# Editing a nanobody against a DUF2528 family protein

The target, a DUF2528 family protein from Flavobacteriaceae: MAIKKYTIEYDNWECVIQFNTEKFTEALLNECLNFFVWQYDKKGDLYAEYAKKLAKQVLHLSMDYNKQGIINNFDEEGYPSLKGKDGVKLVSCDTWTFEDDFFTIINAE

The starting nanobody, numbered sequentially rather than by an antibody scheme: QLQLVESGGGLVQPGGSLRLSCEASGFTFSGNSMYWYRQAPGKQRELVAFIFSGGMIGYADSVKGRFTISRDNAKNTVYLQMNSLRPEDTAIYYCVTPSDDDDMFGDYWGKGTPVTVSS

Computed backbone of the complex, before any changes:
């Protein structure tokens, strides 16, 4: 089975990222992991480590965009497309919203 | 109609250089990733180099430092500059672009250009 699917959670937010490992091969994965200087478990599941890297960027974008907007704006250097063309697909993503009522002034000068 | 046409292959001595070209038509070239694969006789196809639509470039370990991928979006062409060629680089070289369909190797492949490295 060529498909690896990961649900990544950050607090109450989650996304689902899927790899087609016949397209997004281990060779491509290693190039993508090595493009950045960052900490990950080199002895673990490398697809899962990269899924977490992708999810962090997805979370940043989810503050401003829905899923399609995230995909459209996920074209920064060092990342593959999330449409599935390169074997990396954003399957689903929670909306991140800031509630106005949750902001409280605790000190004023 | 999508078409990928490779050229530039041939016979070369070890240590020599070749520049492969792949001219694309029938799709939005600048919006698609481009890949070079190769297949030696009796072996499986292997990735050689890629350039993502966002501009990231990568290489197989066996060719790093010797091969360079580039693209010219104005000419709808992707290149593979191959330097310091070795006999183990002998293969048919394929230009590939992915499709949005989920079919593996329903991706679009050129016919290939043969490269032979031999003294």
């Amino acid at each position: 089975m060529a498909i690896k699917k990961y649900t990544i959670e950050y607090d109450n937010w989650e996304c689902v990222i899927q790899f087609n490992t016949e397209k997004f091969t281990e060779a491509l994965l290693n190039e993508c992991l090595n493009f950045f200087v960052w900490q990950y478990d080199k002895k673990g599941d490398l697809y899962a480590e990269y899924a977490k890297k992708l999810a962090k960027q997805v979370l940043h974008l989810s503050m401003d965009y829905n899923k399609q907007g995230i995909i459209n704006n996920f074209d920064e250097e060092g990342y593959p497309s999330l449409k599935g063309k390169d074997g990396v697909k954003l399957v689903s993503c929670d909306t991140w919203t800031f509630e106005d009522d949750f902001f409280t002034i605790i000190n004023a000068e | 109609q999508l078409q990928l046409v490779e050229s530039g292959g041939g016979l070369v001595q070890p240590g020599g250089s070749l520049r492969l070209s792949c001219e694309a038509s029938g799709f939005t070239f600048s919006g698609n990733s481009m890949y070079w694969y190769r297949q030696a006789p009796g072996k499986q196809r292997e990735l050689v180099a890629f350039i993502f639509s966002g501009g990231m470039i990568g290489y197989a370990d066996s060719v790093k430092g010797r091969f360079t991928i580039s693209r010219d979006n104005a000419k709808n062409t992707v290149y593979l500059q191959m330097n310091s060629l070795r006999p183990e680089d002998t293969a048919i070289y394929y230009c590939v672009t992915p499709s949005d369909d989920d079919d593996m190797f329903g991706d679009y492949w050129g016919k290939g250009t043969p490269v032979t490295v031999s003294s």

All structures and outcomes here were computed predictions, and none was measured in an experiment.

Step 1. The edits M34→R + M56→R + F105→Y changed one residue in each of the binder's three CDR loops. Only M56, in CDR2, had steady contacts, resting against target C32, F35 and G78. Given these edits, predicted binding dropped steeply, and the starting design remained the parent sequence. The variant could not be placed reliably on the target. Charge may have suited the nonpolar patch poorly, or R34, at a position that usually faces the nanobody's core, may have disturbed the fold.

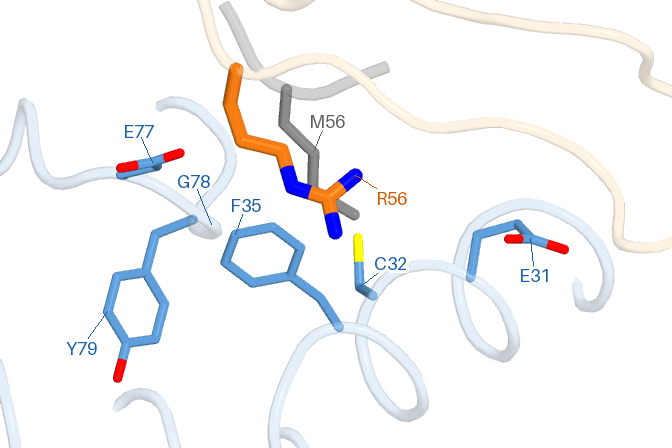
Binder edit M56→R near target C32, F35 and G78, with the old side chain in gray, the new one in orange and target residues in blue. Each close-up shows one of several predicted models, with close polar atoms joined by dashes; the discussion ignores those that don't recur across predictions.

Step 2. In S33→Y + D100→N, the CDR1 serine had donated or accepted a hydrogen bond with target D86, and the CDR3 aspartate had grazed target K85. This variant was predicted to fall far short of the parent sequence. No trustworthy complex emerged, perhaps because a tyrosine ring could not fit where a small hydroxyl had met the target.

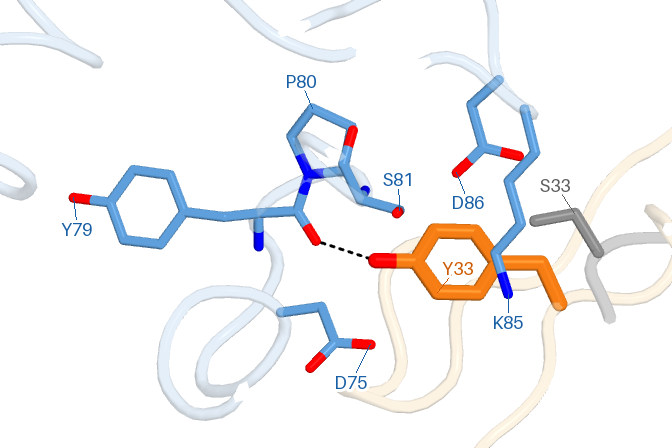
Binder edit S33→Y beside target Y79, P80, K85 and D86.

Step 3. D101→E + F105→Y altered two CDR3 residues, neither in steady contact with the target. Relative to the parent sequence, the pair made a better predicted binder and was carried forward. Binder E101 gained a backbone hydrogen bond to target K23, and binder D102 gained one to target N20, while Y105 still had no lasting contact. The benefit may therefore have come from a shift in how the loop lay.

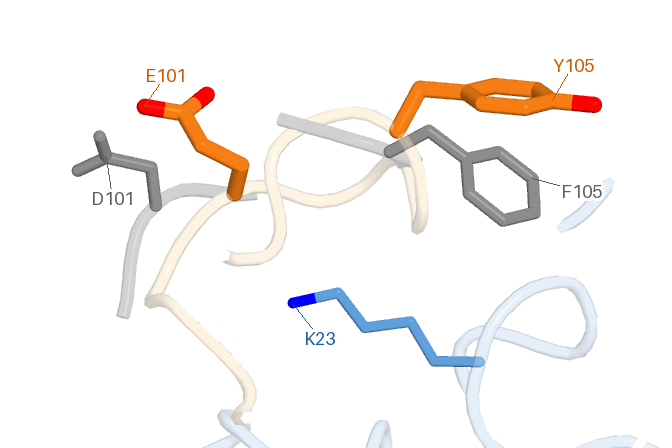
Binder edits D101→E + F105→Y with target K23.

Step 4. M56→R + Y105→F + D107→N replaced the methionine lying on target C32, F35 and G78, the unengaged tyrosine, and a CDR3 aspartate salt-bridged to target K23. The computed affinity trailed that of the parent sequence. R56 kept target F35 and G78 and bonded to the backbone of target E31, but left C32, and N107 only brushed K23. Binder S53 and M104 gained contacts, as did F105 with target I3 and N20, but both backbone bonds from step 3 vanished. Those losses plausibly outweighed the gains.

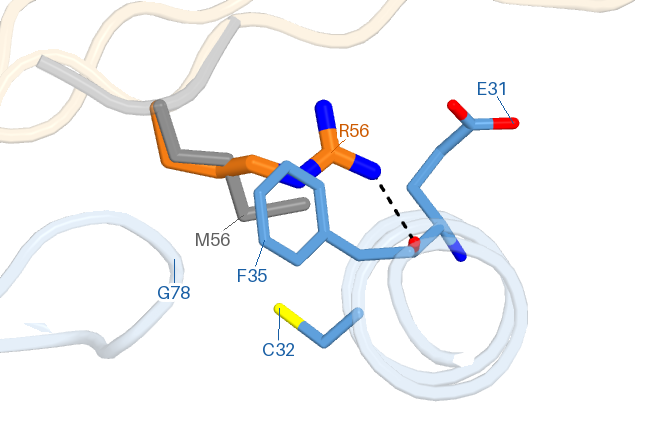
Binder edit M56→R among target E31, C32, F35 and G78.

Step 5. Before Y35→P + D103→N, the CDR1 tyrosine lay against target L28 and hydrogen-bonded to target D86, while the CDR3 aspartate sat near the like charge of target E22. Modelled binding fell sharply with these edits. There was no dependable binding arrangement to inspect. Proline offers neither ring nor hydroxyl and can distort a strand, which probably overwhelmed any relief of charge repulsion.

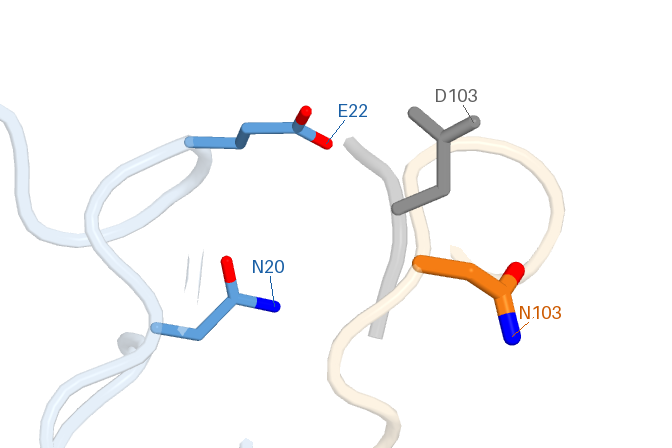
Binder edit D103→N near target N20 and E22, with the variant laid onto the earlier design's pose.

Step 6. N32→Y + S99→D + G106→D involved a CDR1 asparagine hydrogen-bonded to target K85, a CDR3 serine with a backbone bond to target K23, and a CDR3 glycine without steady contact. The binder carrying them underperformed the parent sequence in the prediction. Y32 and D99 only skimmed the target, D106 found no partner, and binder E101 lost its bond to K23. A new backbone bond from binder G31 to K85 apparently did not make up for the looser hold on both lysines.

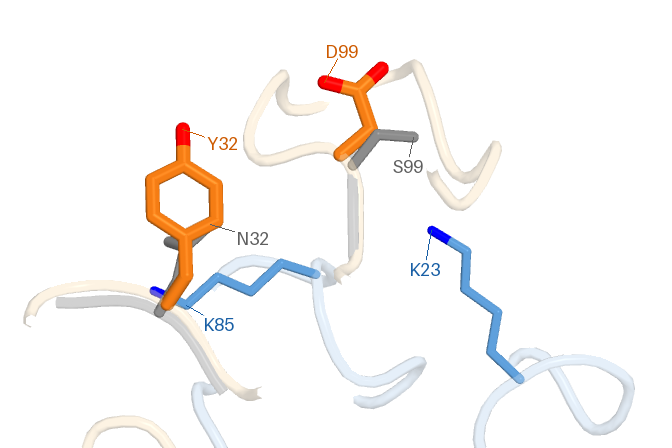
Binder edits N32→Y + S99→D with target K23 and K85.

Step 7. F52→M + G58→R + S99→R came next. In CDR2, F52 had nestled among target L28, C32, Y79, P80 and D86, and G58 had just reached target E31; S99 held its backbone bond to target K23. The edits made a far poorer predicted binder than the parent sequence, with no credible placement. Flexible methionine may have filled the ring's site badly, though either arginine could also have interfered.

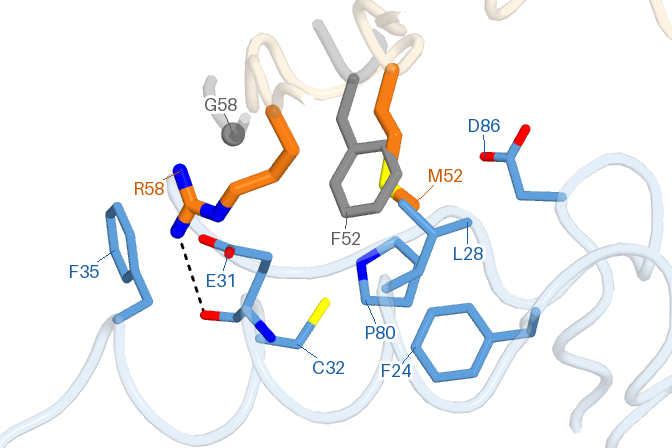
Binder edits F52→M + G58→R near target L28, E31, C32 and P80.

Step 8. N32→Y + F52→L + D107→S changed the same ring, along with the side chains that hydrogen-bonded to target K85 and salt-bridged to target K23. The expected affinity lay far below that of the parent sequence. The complex was too uncertain to read. Leucine is hydrophobic but lacks a broad, flat face, so poorer packing may have compounded the loss of polar partners.

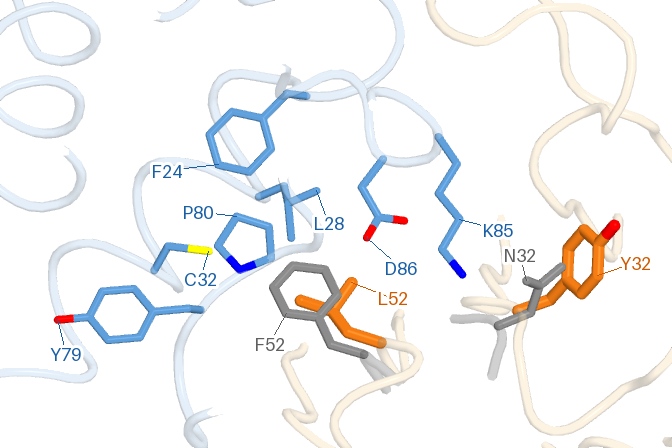
Binder edits N32→Y + F52→L near target L28, Y79, P80 and K85.

Step 9. In G54→N + M104→W + D107→N, the CDR2 glycine had lightly touched target D75 and E77, the CDR3 methionine had grazed target E22 and K23, and the aspartate had paired with K23. Predicted binding rose, and the variant became the parent sequence. N54 hydrogen-bonded to the backbone of target E76 and Y79. W104 spread across target I3, Q18, F19, N20, G84, G87, V88 and K89, a surface formed mostly by strands, and made a backbone bond to N20. Binder G106 took up a backbone bond to K23 as E101 lost its own. The large ring and the new polar contacts probably more than repaid the lost salt bridge.

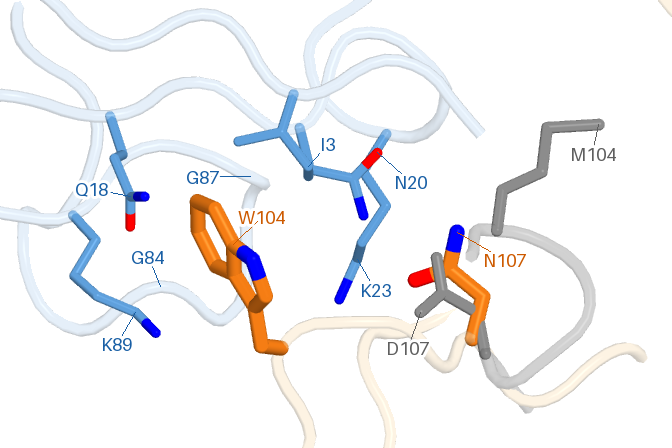
Binder edits M104→W + D107→N with target I3, Q18, N20, K23 and K89, the old binder laid onto the new pose.

Step 10. F50→H + N107→Y exchanged a CDR2 ring resting on target L28 and E31 and an asparagine at the edge of target K23. This binder was predicted to underperform the parent sequence by a wide margin. Yet H50 kept the same neighbours, and Y107 lay against K23 and bonded to its backbone. The contacts did not explain the result, although burying a more polar histidine against leucine could have been costly.

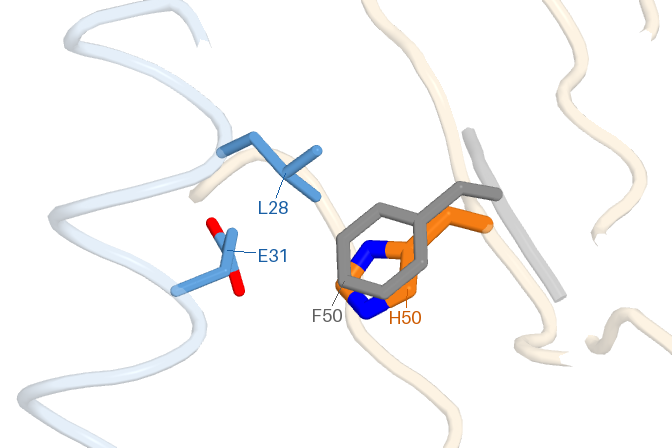
Binder edit F50→H beside target L28 and E31.

Step 11. Before Y59→M + S99→D + G106→S, the CDR2 tyrosine had a backbone bond to target E31, the serine by now only brushed target K85, and the glycine had a backbone bond to target K23. The edits made a better modelled binder than the parent sequence and were kept. Both backbone bonds survived, and D99 had no steady contact. Binder D103 gained a backbone bond to K23 and settled against K85, while binder N107 also bonded to K23. CDR3 seemed better seated, though no single edit could be credited.

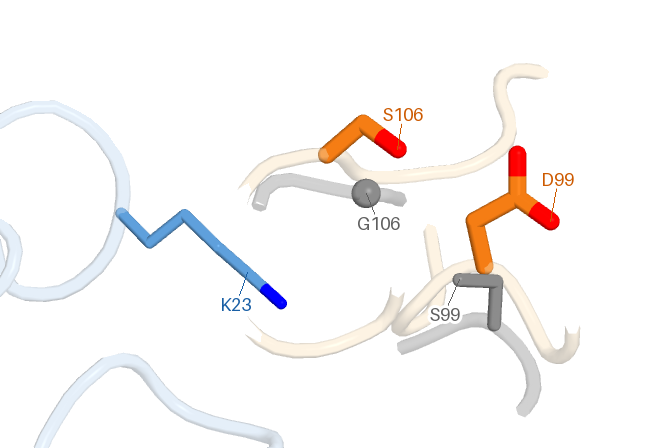
Binder edits S99→D + G106→S with target K23.

Step 12. N32→Y + F52→L + W104→D replaced the hydrogen-bond partner of target K85, the ring on target L28, C32, Y79 and P80, and the tryptophan covering the target's strands. The computed affinity trailed far behind that of the parent sequence. No reliable orientation was found. A small, charged aspartate was unlikely to stand in for tryptophan, but the other two edits had already accompanied a similar result in step 8.

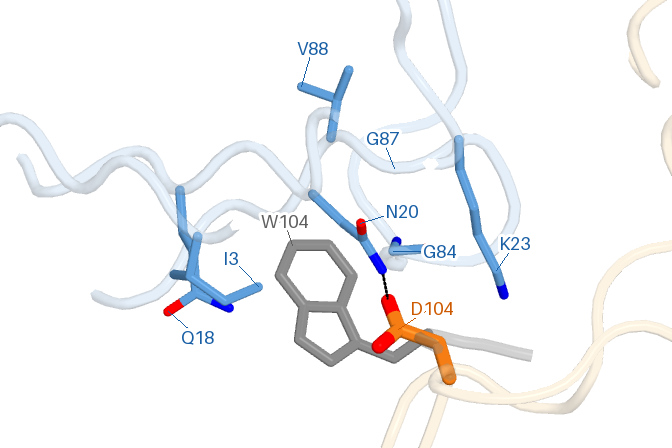
Binder edit W104→D near target I3, Q18, N20, G87 and V88.

Step 13. N54→G + Y105→F restored two starting residues. The asparagine had bonded to the backbone of target E76 and Y79, and the tyrosine had lightly touched target N20 and K23. With this pair, predicted binding dropped heavily. G54 merely grazed target D75, F105 kept the same faint contacts, and binder D103 came away from target K85. Losing the asparagine's bonds was the likeliest cause, although the tyrosine's hydroxyl may also have mattered.

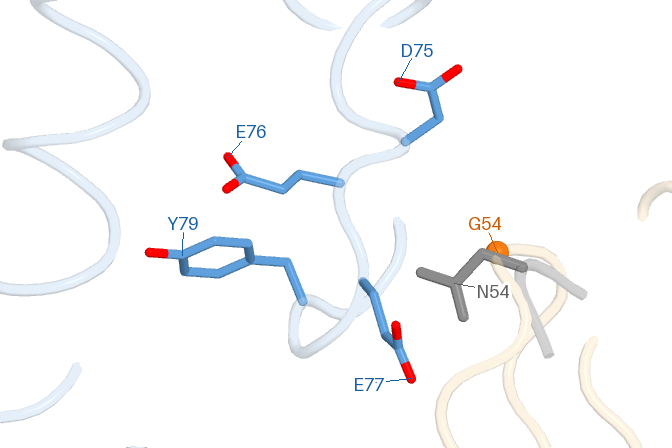
Binder edit N54→G beside target D75, E76, E77 and Y79.

Step 14. N54→K + M59→R + S106→E placed charges at positions that had made backbone-mediated bonds with target E76 and Y79, E31, and K23, respectively. The variant greatly underperformed the parent sequence in modelled binding. All those bonds disappeared, as did binder D103's hold on target K23 and K85. K54 leaned on target D75, and gains elsewhere included a salt bridge from binder D100 to K85. Even beside an acidic loop, lysine seemed a poor substitute for well-placed hydrogen bonds.

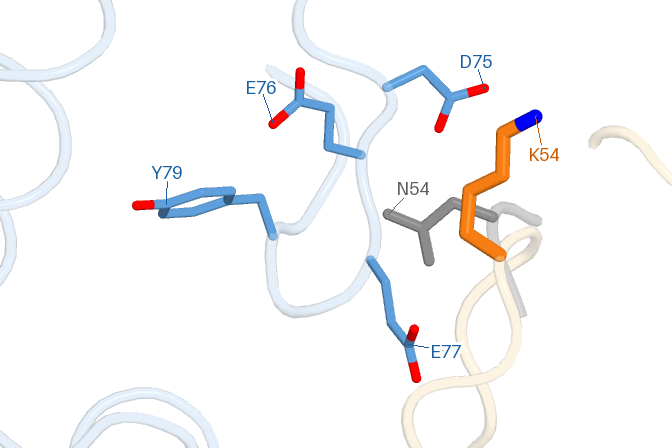
Binder edit N54→K beside target D75, E76, E77 and Y79.

Step 15. G31→A + F52→R changed a CDR1 glycine just touching target K85 and the ring set among target L28, C32, Y79 and P80. Relative to the parent sequence, this gave a much poorer predicted binder. Its position on the target was unresolved. A charge in that hydrophobic site was the more obvious suspect, though alanine could also have constrained CDR1.

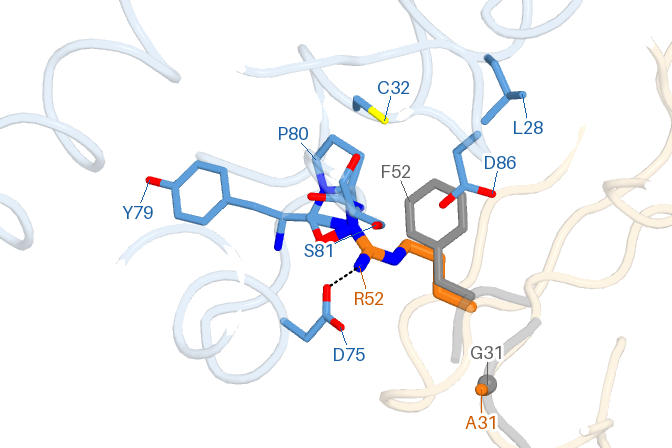
Binder edits G31→A + F52→R near target L28, C32, Y79 and P80.

Step 16. In Y35→F + D103→E + S106→G, the tyrosine had contacted target L28 and bonded to target D86. The other two residues had backbone bonds to target K23, with D103 also lying against target K85. The predicted affinity fell below that of the parent sequence. The binder's new phenylalanine stayed on L28 but could not bond to D86. E103 and G106 kept their predecessors' contacts, while binder N107 lost its bond to K23. Either missing hydrogen bond could have contributed.

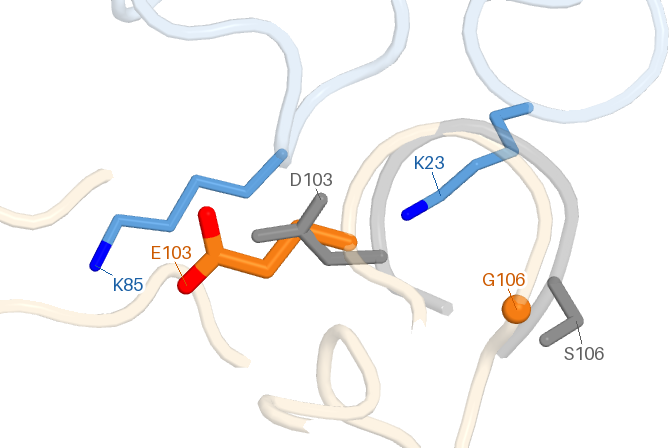
Binder edits D103→E + S106→G with target K23 and K85.

Step 17. F52→N + N54→Y + N107→S replaced the ring on target L28, C32, Y79 and P80, the asparagine bonded to the backbone of target E76 and Y79, and the asparagine bonded to target K23. Given these edits, expected binding dropped far. No convincing complex was obtained, plausibly because a small polar residue could not fill the ring's site and tyrosine could not reproduce the bonds at position 54.

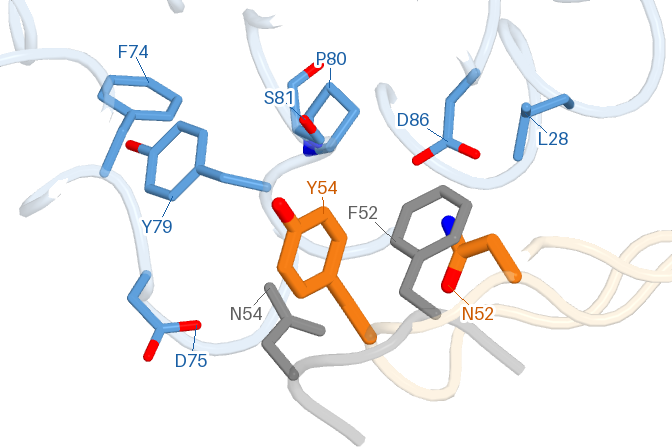
Binder edits F52→N + N54→Y near target L28, D75, Y79 and P80.

The best design was the one made in step 11, which was predicted to bind far better than the start. It carried G54→N + Y59→M + S99→D + D101→E + M104→W + F105→Y + G106→S + D107→N.

Its sequence: QLQLVESGGGLVQPGGSLRLSCEASGFTFSGNSMYWYRQAPGKQRELVAFIFSNGMIGMADSVKGRFTISRDNAKNTVYLQMNSLRPEDTAIYYCVTPDDEDDWYSNYWGKGTPVTVSS

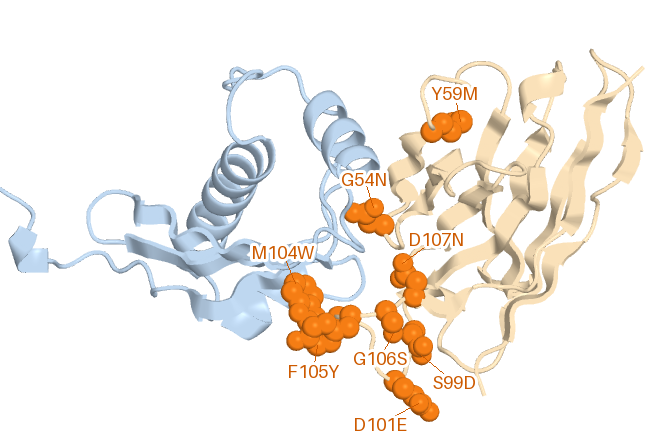
The whole final complex, with the target in pale blue, the binder in pale orange and the side chains that differ from the start as orange spheres.

Because edits always came in groups, each position's role remained an inference. The predictions favored an aromatic cluster of binder Y35, F50 and F52 around L28 on the target's helix, with Y35 also offering a hydroxyl to target D86 and hydrophobic M56 covering target C32 and F35. Every variant that replaced F52, whether with methionine, leucine, arginine or asparagine, lacked a reliable placement. A second anchor came from a large aromatic at binder position 104, lying across the target's strands.

Around these anchors, the predictions favored short polar side chains on the binder: N32 for target K85, S33 for target D86, and N54 for the backbone of target E76 and Y79. Target K23 was held by hydrogen bonds from binder D103, S106 and N107, so a salt bridge there appeared dispensable, while the one from framework K64 to target E31 persisted. The changes to avoid, on this evidence, were bulky rings at binder positions 32 and 33, positive charges at 52, 54 and 56, and substitutions that thinned the aromatic cluster or made it more polar.